The starting design is a 92-residue minibinder that sits against strands and loops of an N6-adenine-specific methylase from Mycoplasmatota.

Target sequence: MLRIISGKYRHLNIKQPKTTNTRPTMDRVREAIFSSIRFNLEGSCILDLFAGSGAYSFEALSNFAAKSVAIDNNSEAINTIKENALMLKIENIEIIKDDVLNFLNTKIGRTFDFIFIDAPYNEYELVNKCLELICNHKFLTRNGLIILETDNHLRINIPDKLTIQKQKKYGRVDILFIANNN

Starting design: MLVKKKKVRISIEEYKKLYPRLAKALGVELPEEANLDLNPSSEESPFFYGIGGDGSKRSSVFATRIDDEVDLEILSDSEEEIEKLLKIVEEN

Predicted complex (target, then binder):
């Protein structure tokens, strides 16, 4: 069980997929991220890549984001997100069972204010392809942020049109806040 | 900050003409290969497409396909932006 930390669903629990590794201090990482962006979430559009339980989606929606699109290729993850949305009576979430790269190659024309990337650890080339597609196909709004959770930021390649605005370390995890290089 | 919402129902044909204009009004540069299809992809979730704002004005437009029509949701923290976006829809 994960706890929603802030917003209108604060203190409510959501389920995790049975096959997901539980990470120590994940609540603290999520708290730090949302403390940093909370005031820009109202009315925003969210893309939650590798959504898992939907924790980033539900936290953003709890802080009054307008919509979230949650993508995962795992059926158990998709069912878990659907169950959590039902329990919270949340309707402003689009839940898509798809490969992330396929979504980014085929749903061109959609834009998002916040894009969360929490890929499985060691999938650095997958993350790098996501960043390239997000950049080339303009999925990020002009003042939007990509929020990338990684265990090895040295393996992450930032496209020239993007820039790391802020980077924070929490134990073994780095959080990269990546913006358009205007 | 108070977000205001307005819903307008339009045809799929109207939506395809309006989406680029609404994106432009929000300061969004759509690539030429943009895919404007609104296909239901989930049996249990609404199908959303969103256009984000510039971050300083919290404006968004979302399109949801319902049968042969489209619900446009226009969201903004500014009544003026709601009226501006609605005029684009009404002038179609």
């Amino acid at each position: 069980m994960l706890r929603i930390i802030s917003g209108k669903y604060r203190h409510l629990n959501i389920k995790q997929p049975k096959t997901t590794n539980t990470r120590p201090t994940m609540d603290r990482v999520r708290e730090a991220i949302f403390s940093s962006i909370r005031f820009n979430l109202e009315g925003s559009c969210i893309l939650d890549l590798f959504a898992g339980s939907g924790a980033y989606s539900f936290e953003a929606l709890s802080n009054f984001a307008a919509k979230s699109v949650a993508i995962d290729n795992n059926s158990e993850a998709i069912n878990t997100i659907k169950e959590n949305a039902l329990m919270l009576k949340i309707e402003n979430i689009e839940i898509i069972k798809d490969d992330v790269l396929n979504f980014l190659n085929t749903k061109i024309g959609r834009t998002f204010d916040f894009i969360f990337i929490d890929a499985p650890y060691n999938e650095y080339e997958l993350v790098n392809k996501c960043l390239e597609l997000i950049c080339n196909h303009k999925f990020l709004t002009r003042n939007g942020l990509i929020i990338l959770e990684t265990d090895n930021h040295l393996r992450i390649n930032i496209p020239d049109k993007l820039t790391i605005q802020k980077q924070k370390k929490y134990g073994r995890v780095d959080i990269l806040f990546i913006a358009n290089n205007n | 900050m108070l977000v205001k919402k307005k819903k307008v129902r339009i045809s799929i044909e109207e939506y395809k003409k309006l989406y680029p204009r609404l994106a432009k009004a929000l300061g969004v540069e759509l690539p030429e290969e943009a895919n404007l299809d609104l296909n239901p992809s989930s049996e249990e979730s609404p199908f959303f497409y969103g256009i984000g704002g510039d971050g300083s004005k919290r404006s968004s437009v979302f399109a949801t396909r319902i049968d042969d029509e489209v619900d446009l949701e226009i969201l903004s923290d500014s009544e003026e932006e709601i009226e501006k976006l609605l005029k684009i829809v009404e002038e179609n």

The binder's second strand hydrogen-bonds to target T111 through the backbones of G50 and G52. In the preceding loop, F47 and F48 gather around target E94, while F62 on the third strand covers target C45, A66 and K67. Binder E29 and E73 form salt bridges with target K138 and K67, respectively. All structures and binding effects here are a prediction model's presumably reasonable guesses, not measurements.

## Trial 1

Problem: What does I51K, on the binder's second strand, do?

Solution: The variant is expected to be a weaker binder, so the start remains the working design. I51 only grazes target T111, and lysine merely brushes target D113 and T141. Elsewhere, F47 loses target E94 and F48 loses target N92 and I93, suggesting an indirect cost in the loop.

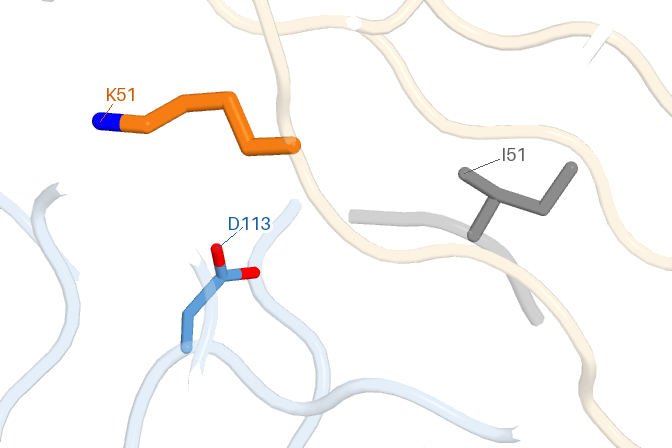
I51K beside target D113, with the old binder laid onto the new pose, the old side chain gray, the new orange and the target blue. Only one of the repeated predictions is pictured each time, with dashes for its possible hydrogen bonds; only those that persist from model to model count as bonds in the text.

## Trial 2

Problem: How does F48Y/G50A/E73L fare?

Solution: By the model, it is far less likely to bind, and it is dropped. Beforehand, F48 nestles among target K67, N92, I93 and E94, G50 bonds to target T111, and E73 pairs with target K67. The variant cannot be placed reliably, and no single substitution can be blamed.

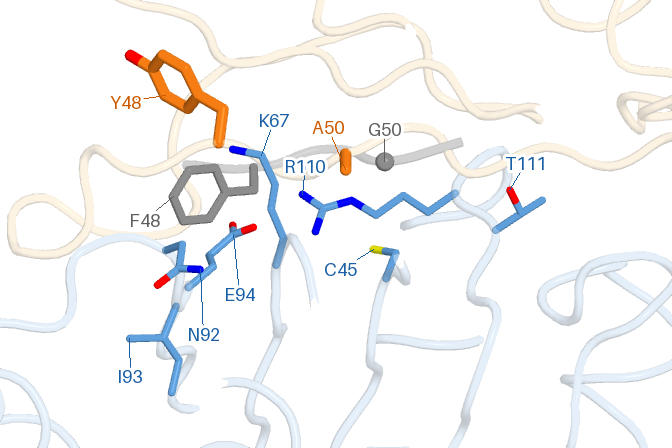
F48Y and G50A, with target residues including K67, E94 and T111.

## Trial 3

Problem: What follows from E43P/Y49H/S60W?

Solution: This variant is expected to be a stronger binder and becomes the working design. On the third strand, serine's hydrogen bond to the target's G43 backbone gives way to a tryptophan that lies against target C45, T111, F112, D113 and T141 and hydrogen-bonds to D113. Binder position 43 has no steady contact before or after, and H49 rests on target R110 as tyrosine does. Elsewhere, binder D37 gains a salt bridge with target K107. The broad indole ring plausibly drives the gain, though this trial does not isolate it.

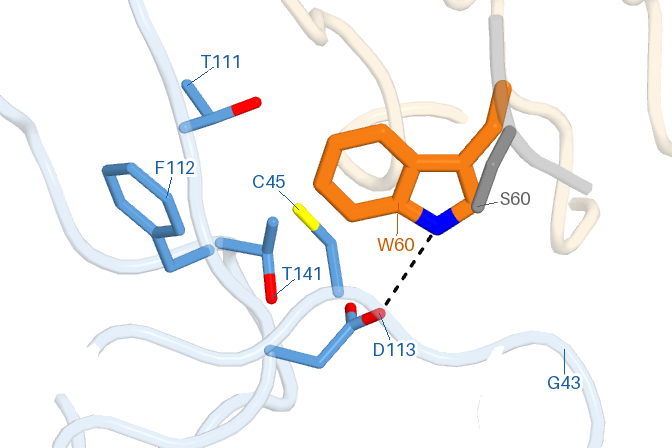
S60W with target G43, C45, T111, F112, D113 and T141.

## Trial 4

Problem: What is the effect of F48K, in the loop before the second strand?

Solution: Binding becomes far less likely, by the model, and F48 stays. Its ring spans target K67 to V69 and N92 to E94, whereas the lysine variant has no dependable pose. A flexible, charged chain presumably cannot replace a flat hydrophobic surface, especially beside target K67.

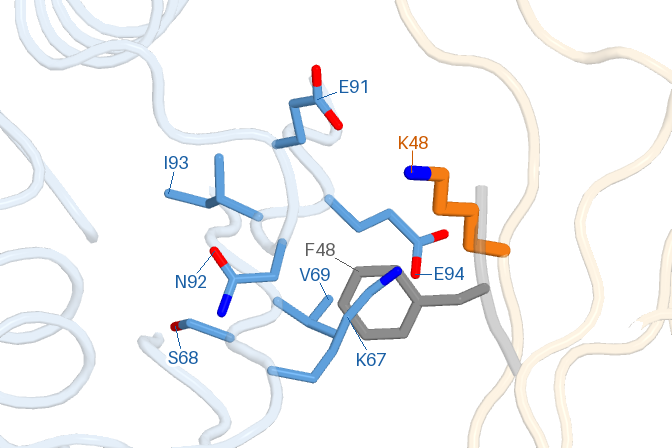
F48K with target K67 to V69 and E91 to E94.

## Trial 5

Problem: How does G52K, on the second strand, compare with the working design?

Solution: A much weaker binder is expected, so glycine stays. Lysine gains a salt bridge with target D113, but the backbone hydrogen bond to target T111 disappears and W60 loses target C45. The added side chain seems to disturb the fit of the strands.

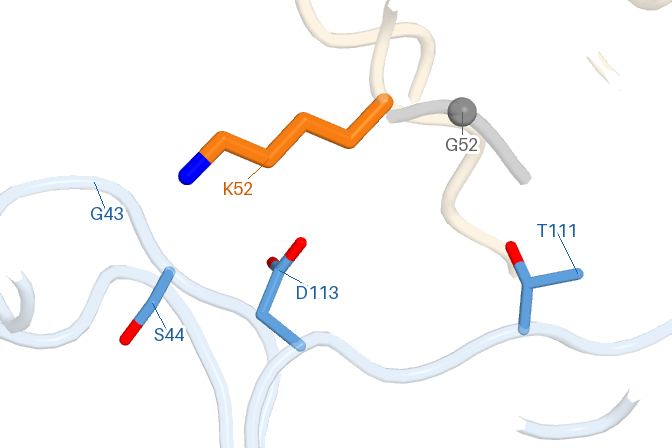
G52K with target G43, S44, T111 and D113.

## Trial 6

Problem: What happens with L75Q, on the fourth strand?

Solution: The variant is more likely to bind, by the model, and becomes the working design. Leucine scarcely reaches target G43 and A66, while glutamine settles against G43 and hydrogen-bonds to its backbone. Binder P46 also meets target E91. An amide probably suits this loop because it offers the backbone a polar partner.

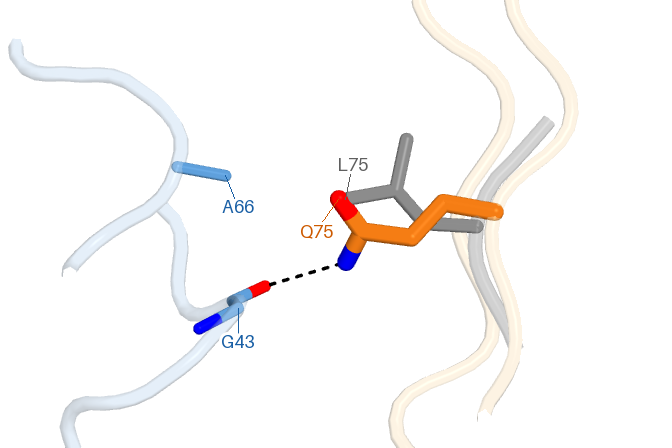
L75Q with target G43 and A66.

## Trial 7

Problem: What does exchanging aromatic rings through W60Y do?

Solution: It is expected to give a far weaker binder, and W60 is kept. Tyrosine still touches target C45 and hydrogen-bonds to D113, but loses T111, F112 and T141. Binder residues 45 to 47 also lose contacts. The hydrogen bond alone appears insufficient without the larger ring's coverage.

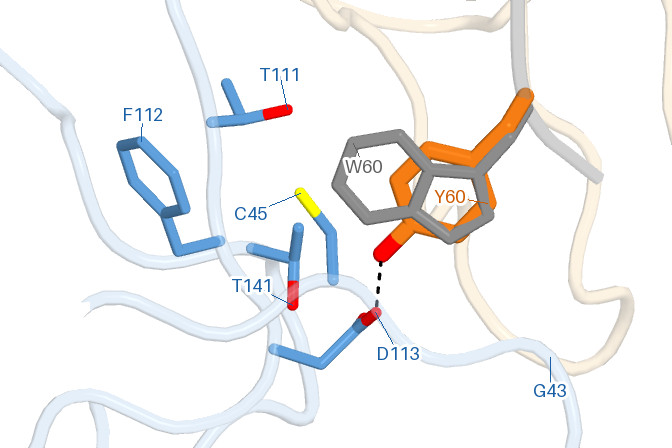
W60Y with target G43, C45, T111, F112, D113 and T141.

## Trial 8

Problem: How does the loop substitution E29M fare?

Solution: The model makes it less likely to bind, so glutamate remains. The salt bridge with target K138 becomes a glancing contact, and the missing negative charge is the likely cause.

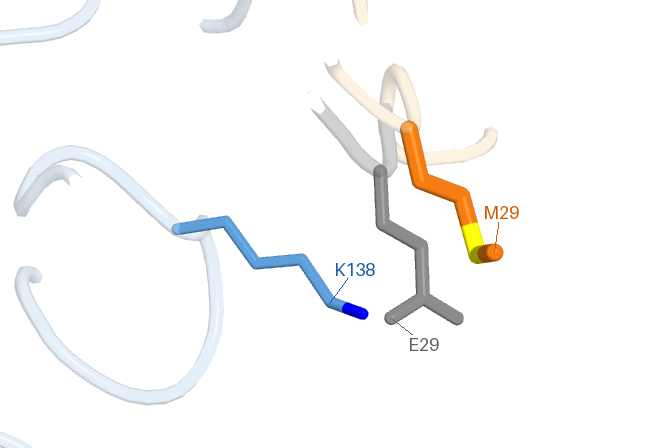
E29M with target K138.

## Trial 9

Problem: What comes of P31A/S45G/F47D, all in loops?

Solution: The expected result is a much weaker binder, which is set aside. Alanine hardly reaches target I108, H137 and K138, where proline fits closely. Glycine loses serine's contact and hydrogen bond with target I95. D47 forms a salt bridge with target R110 but puts negative charge beside target E94, the phenyl ring's former partner. Any of these could contribute.

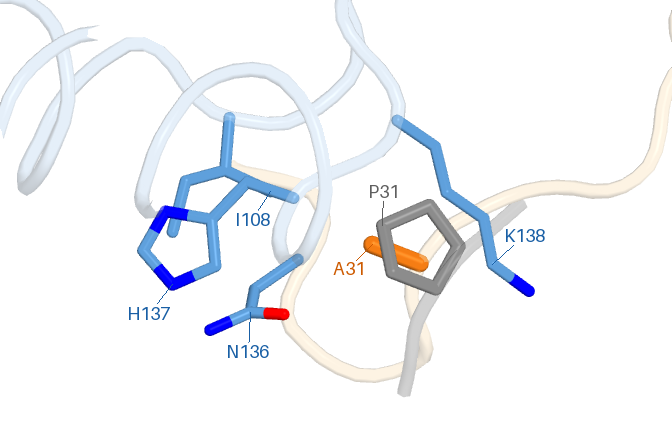
P31A with target I108, N136, H137 and K138.

## Trial 10

Problem: What does E73W do on the fourth strand?

Solution: By the model, the variant is far less likely to bind, and E73 stays. The salt bridge with target K67 vanishes, and tryptophan finds no lasting contact. This position appears to need charge more than bulk.

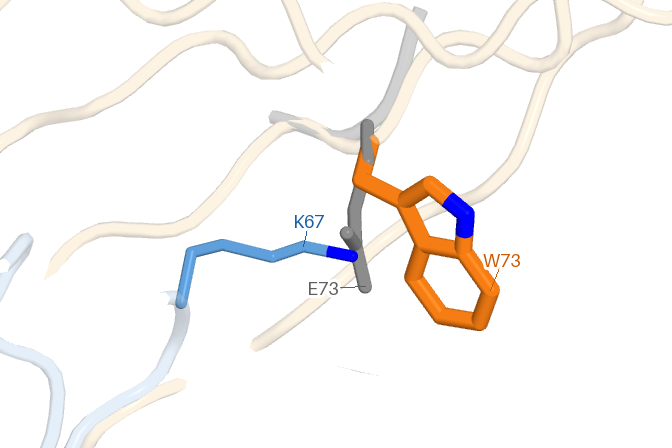
E73W with target K67.

## Trial 11

Problem: How does Y19D/F48H/I51H compare?

Solution: It is expected to be a far weaker binder and is not kept. In the first helix, D19 loses tyrosine's hydrogen bond to the target's G109 backbone. H48 hydrogen-bonds to target K67 but gives up N92, I93 and E94, while binder position 51 stays marginal. Reduced coverage at 48 would fit the F48K result, but the effects cannot be separated.

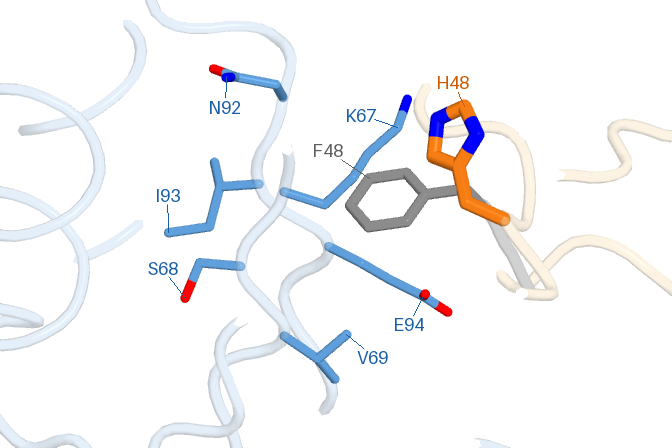
F48H with target K67 to V69 and N92 to E94.

## Trial 12

Problem: What is the outcome of H49R/R58K/W60Y?

Solution: Binding is much less likely, by the model, and the working design stands. R49 trades contact with target R110 for a salt bridge with target D113. K58 keeps arginine's bond to the target's E42 backbone and adds N40. Y60 retains the D113 bond but leaves target C45, T111, F112 and T141 for G43 and S44. Given trial 7, W60Y could be enough to explain this.

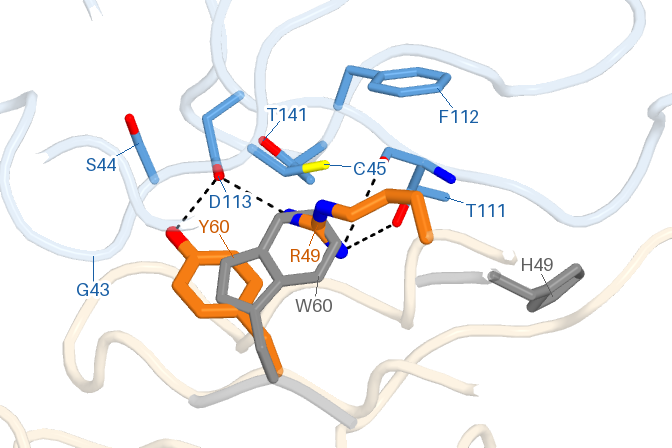
W60Y and H49R, with target residues including C45, T111 and D113.

## Trial 13

Problem: What happens with E29L?

Solution: A weaker binder is expected, and E29 is retained. Leucine only skims target K138 and cannot form the salt bridge, while F48 shifts from target N92 and I93 toward V69. As with methionine, losing the charge probably matters.

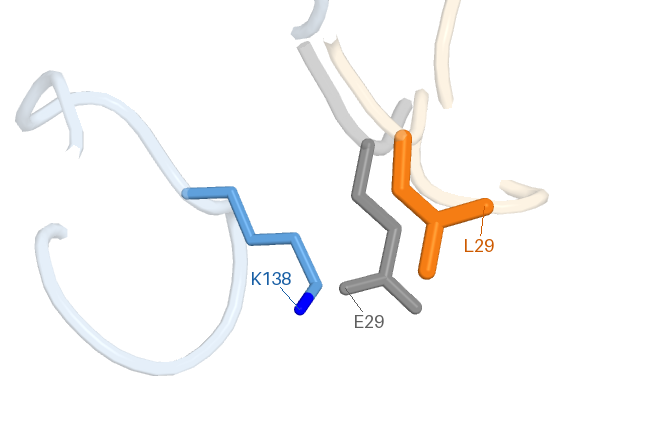
E29L with target K138.

## Trial 14

Problem: What does G50A do on its own?

Solution: It leaves the design less likely to bind, by the model, so G50 stays. The backbone-to-backbone hydrogen bond with target T111 is reduced to a faint contact. Even a methyl group may hold the chains apart.

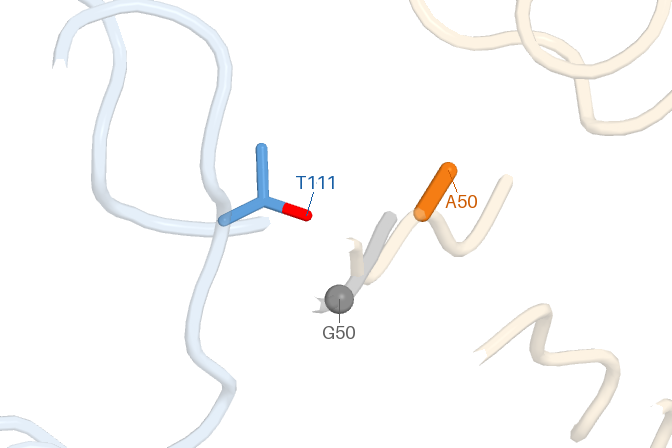
G50A with target T111, the old binder laid onto the new pose.

## Trial 15

Problem: How does W60T fare?

Solution: This variant is expected to be a much weaker binder and is discarded. Threonine just brushes target G43, losing tryptophan's whole contact patch and its bond to target D113. As with tyrosine, lost coverage is the likely reason.

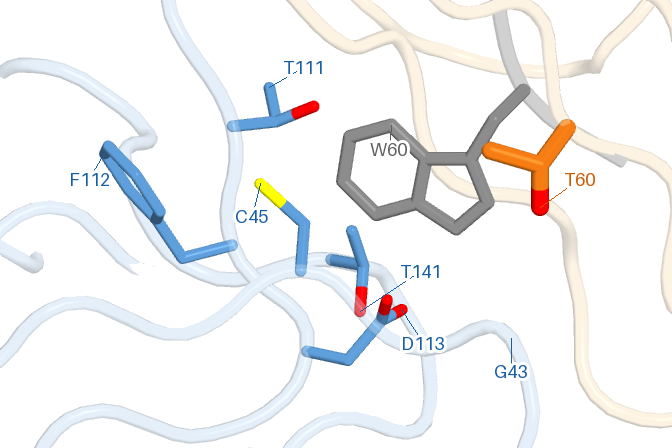
W60T with target G43, C45, T111, F112, D113 and T141.

## Trial 16

Problem: What is the effect of G50E?

Solution: The model finds it far less likely to bind, and glycine is kept. G50 pairs with the backbone of target T111, but the glutamate variant yields no trustworthy pose. Crowding would fit the alanine result, and repulsion from target D113 might add to it.

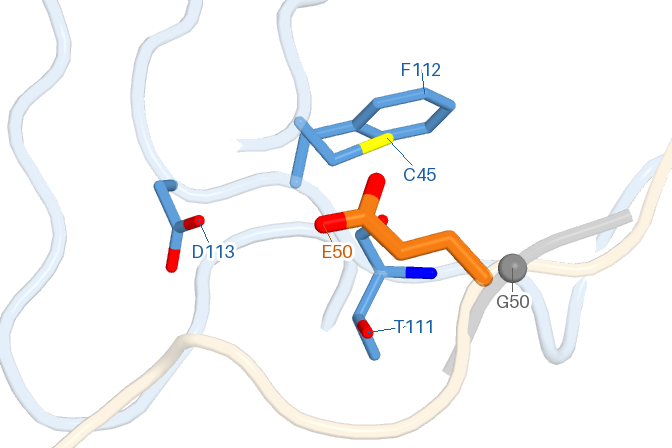
G50E laid onto the earlier design's pose, with target C45, T111, F112 and D113.

## The final design

The best design comes from trial 6 and carries E43P/Y49H/S60W/L75Q. It is expected to be a far stronger binder than the start, and its interface is predicted with confidence.

Final design: MLVKKKKVRISIEEYKKLYPRLAKALGVELPEEANLDLNPSSPESPFFHGIGGDGSKRSWVFATRIDDEVDLEIQSDSEEEIEKLLKIVEEN

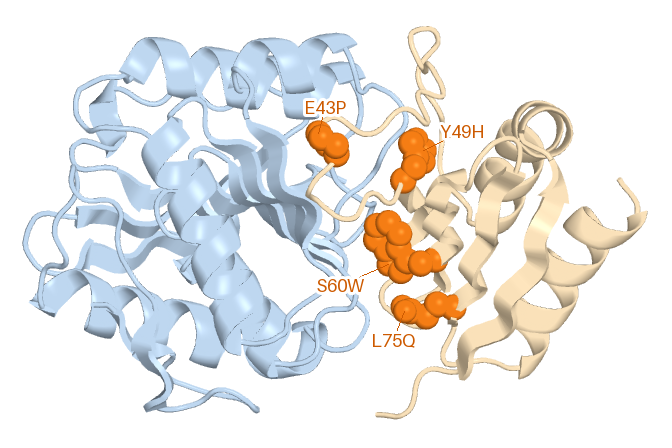
The whole final complex, with the target pale blue, the binder pale orange and side chains that differ from the start as orange spheres.

## What this target wants

The predictions favor tryptophan at binder position 60, covering the target patch around C45 and F112 while bonding to D113, and phenylalanine at 48, against target K67 and N92 to E94. They favor glycine at binder positions 50 and 52, where the backbone meets target T111. Around this core, they prefer glutamates at 29 and 73, facing target K138 and K67, and glutamine at 75 for the target's G43 backbone.

They disfavor smaller side chains at 60, lysine at 48 or 51, added side chains at the two glycines, and hydrophobic replacements for the paired glutamates. In these predictions, a new salt bridge does not make up for lost backbone bonding or aromatic contact.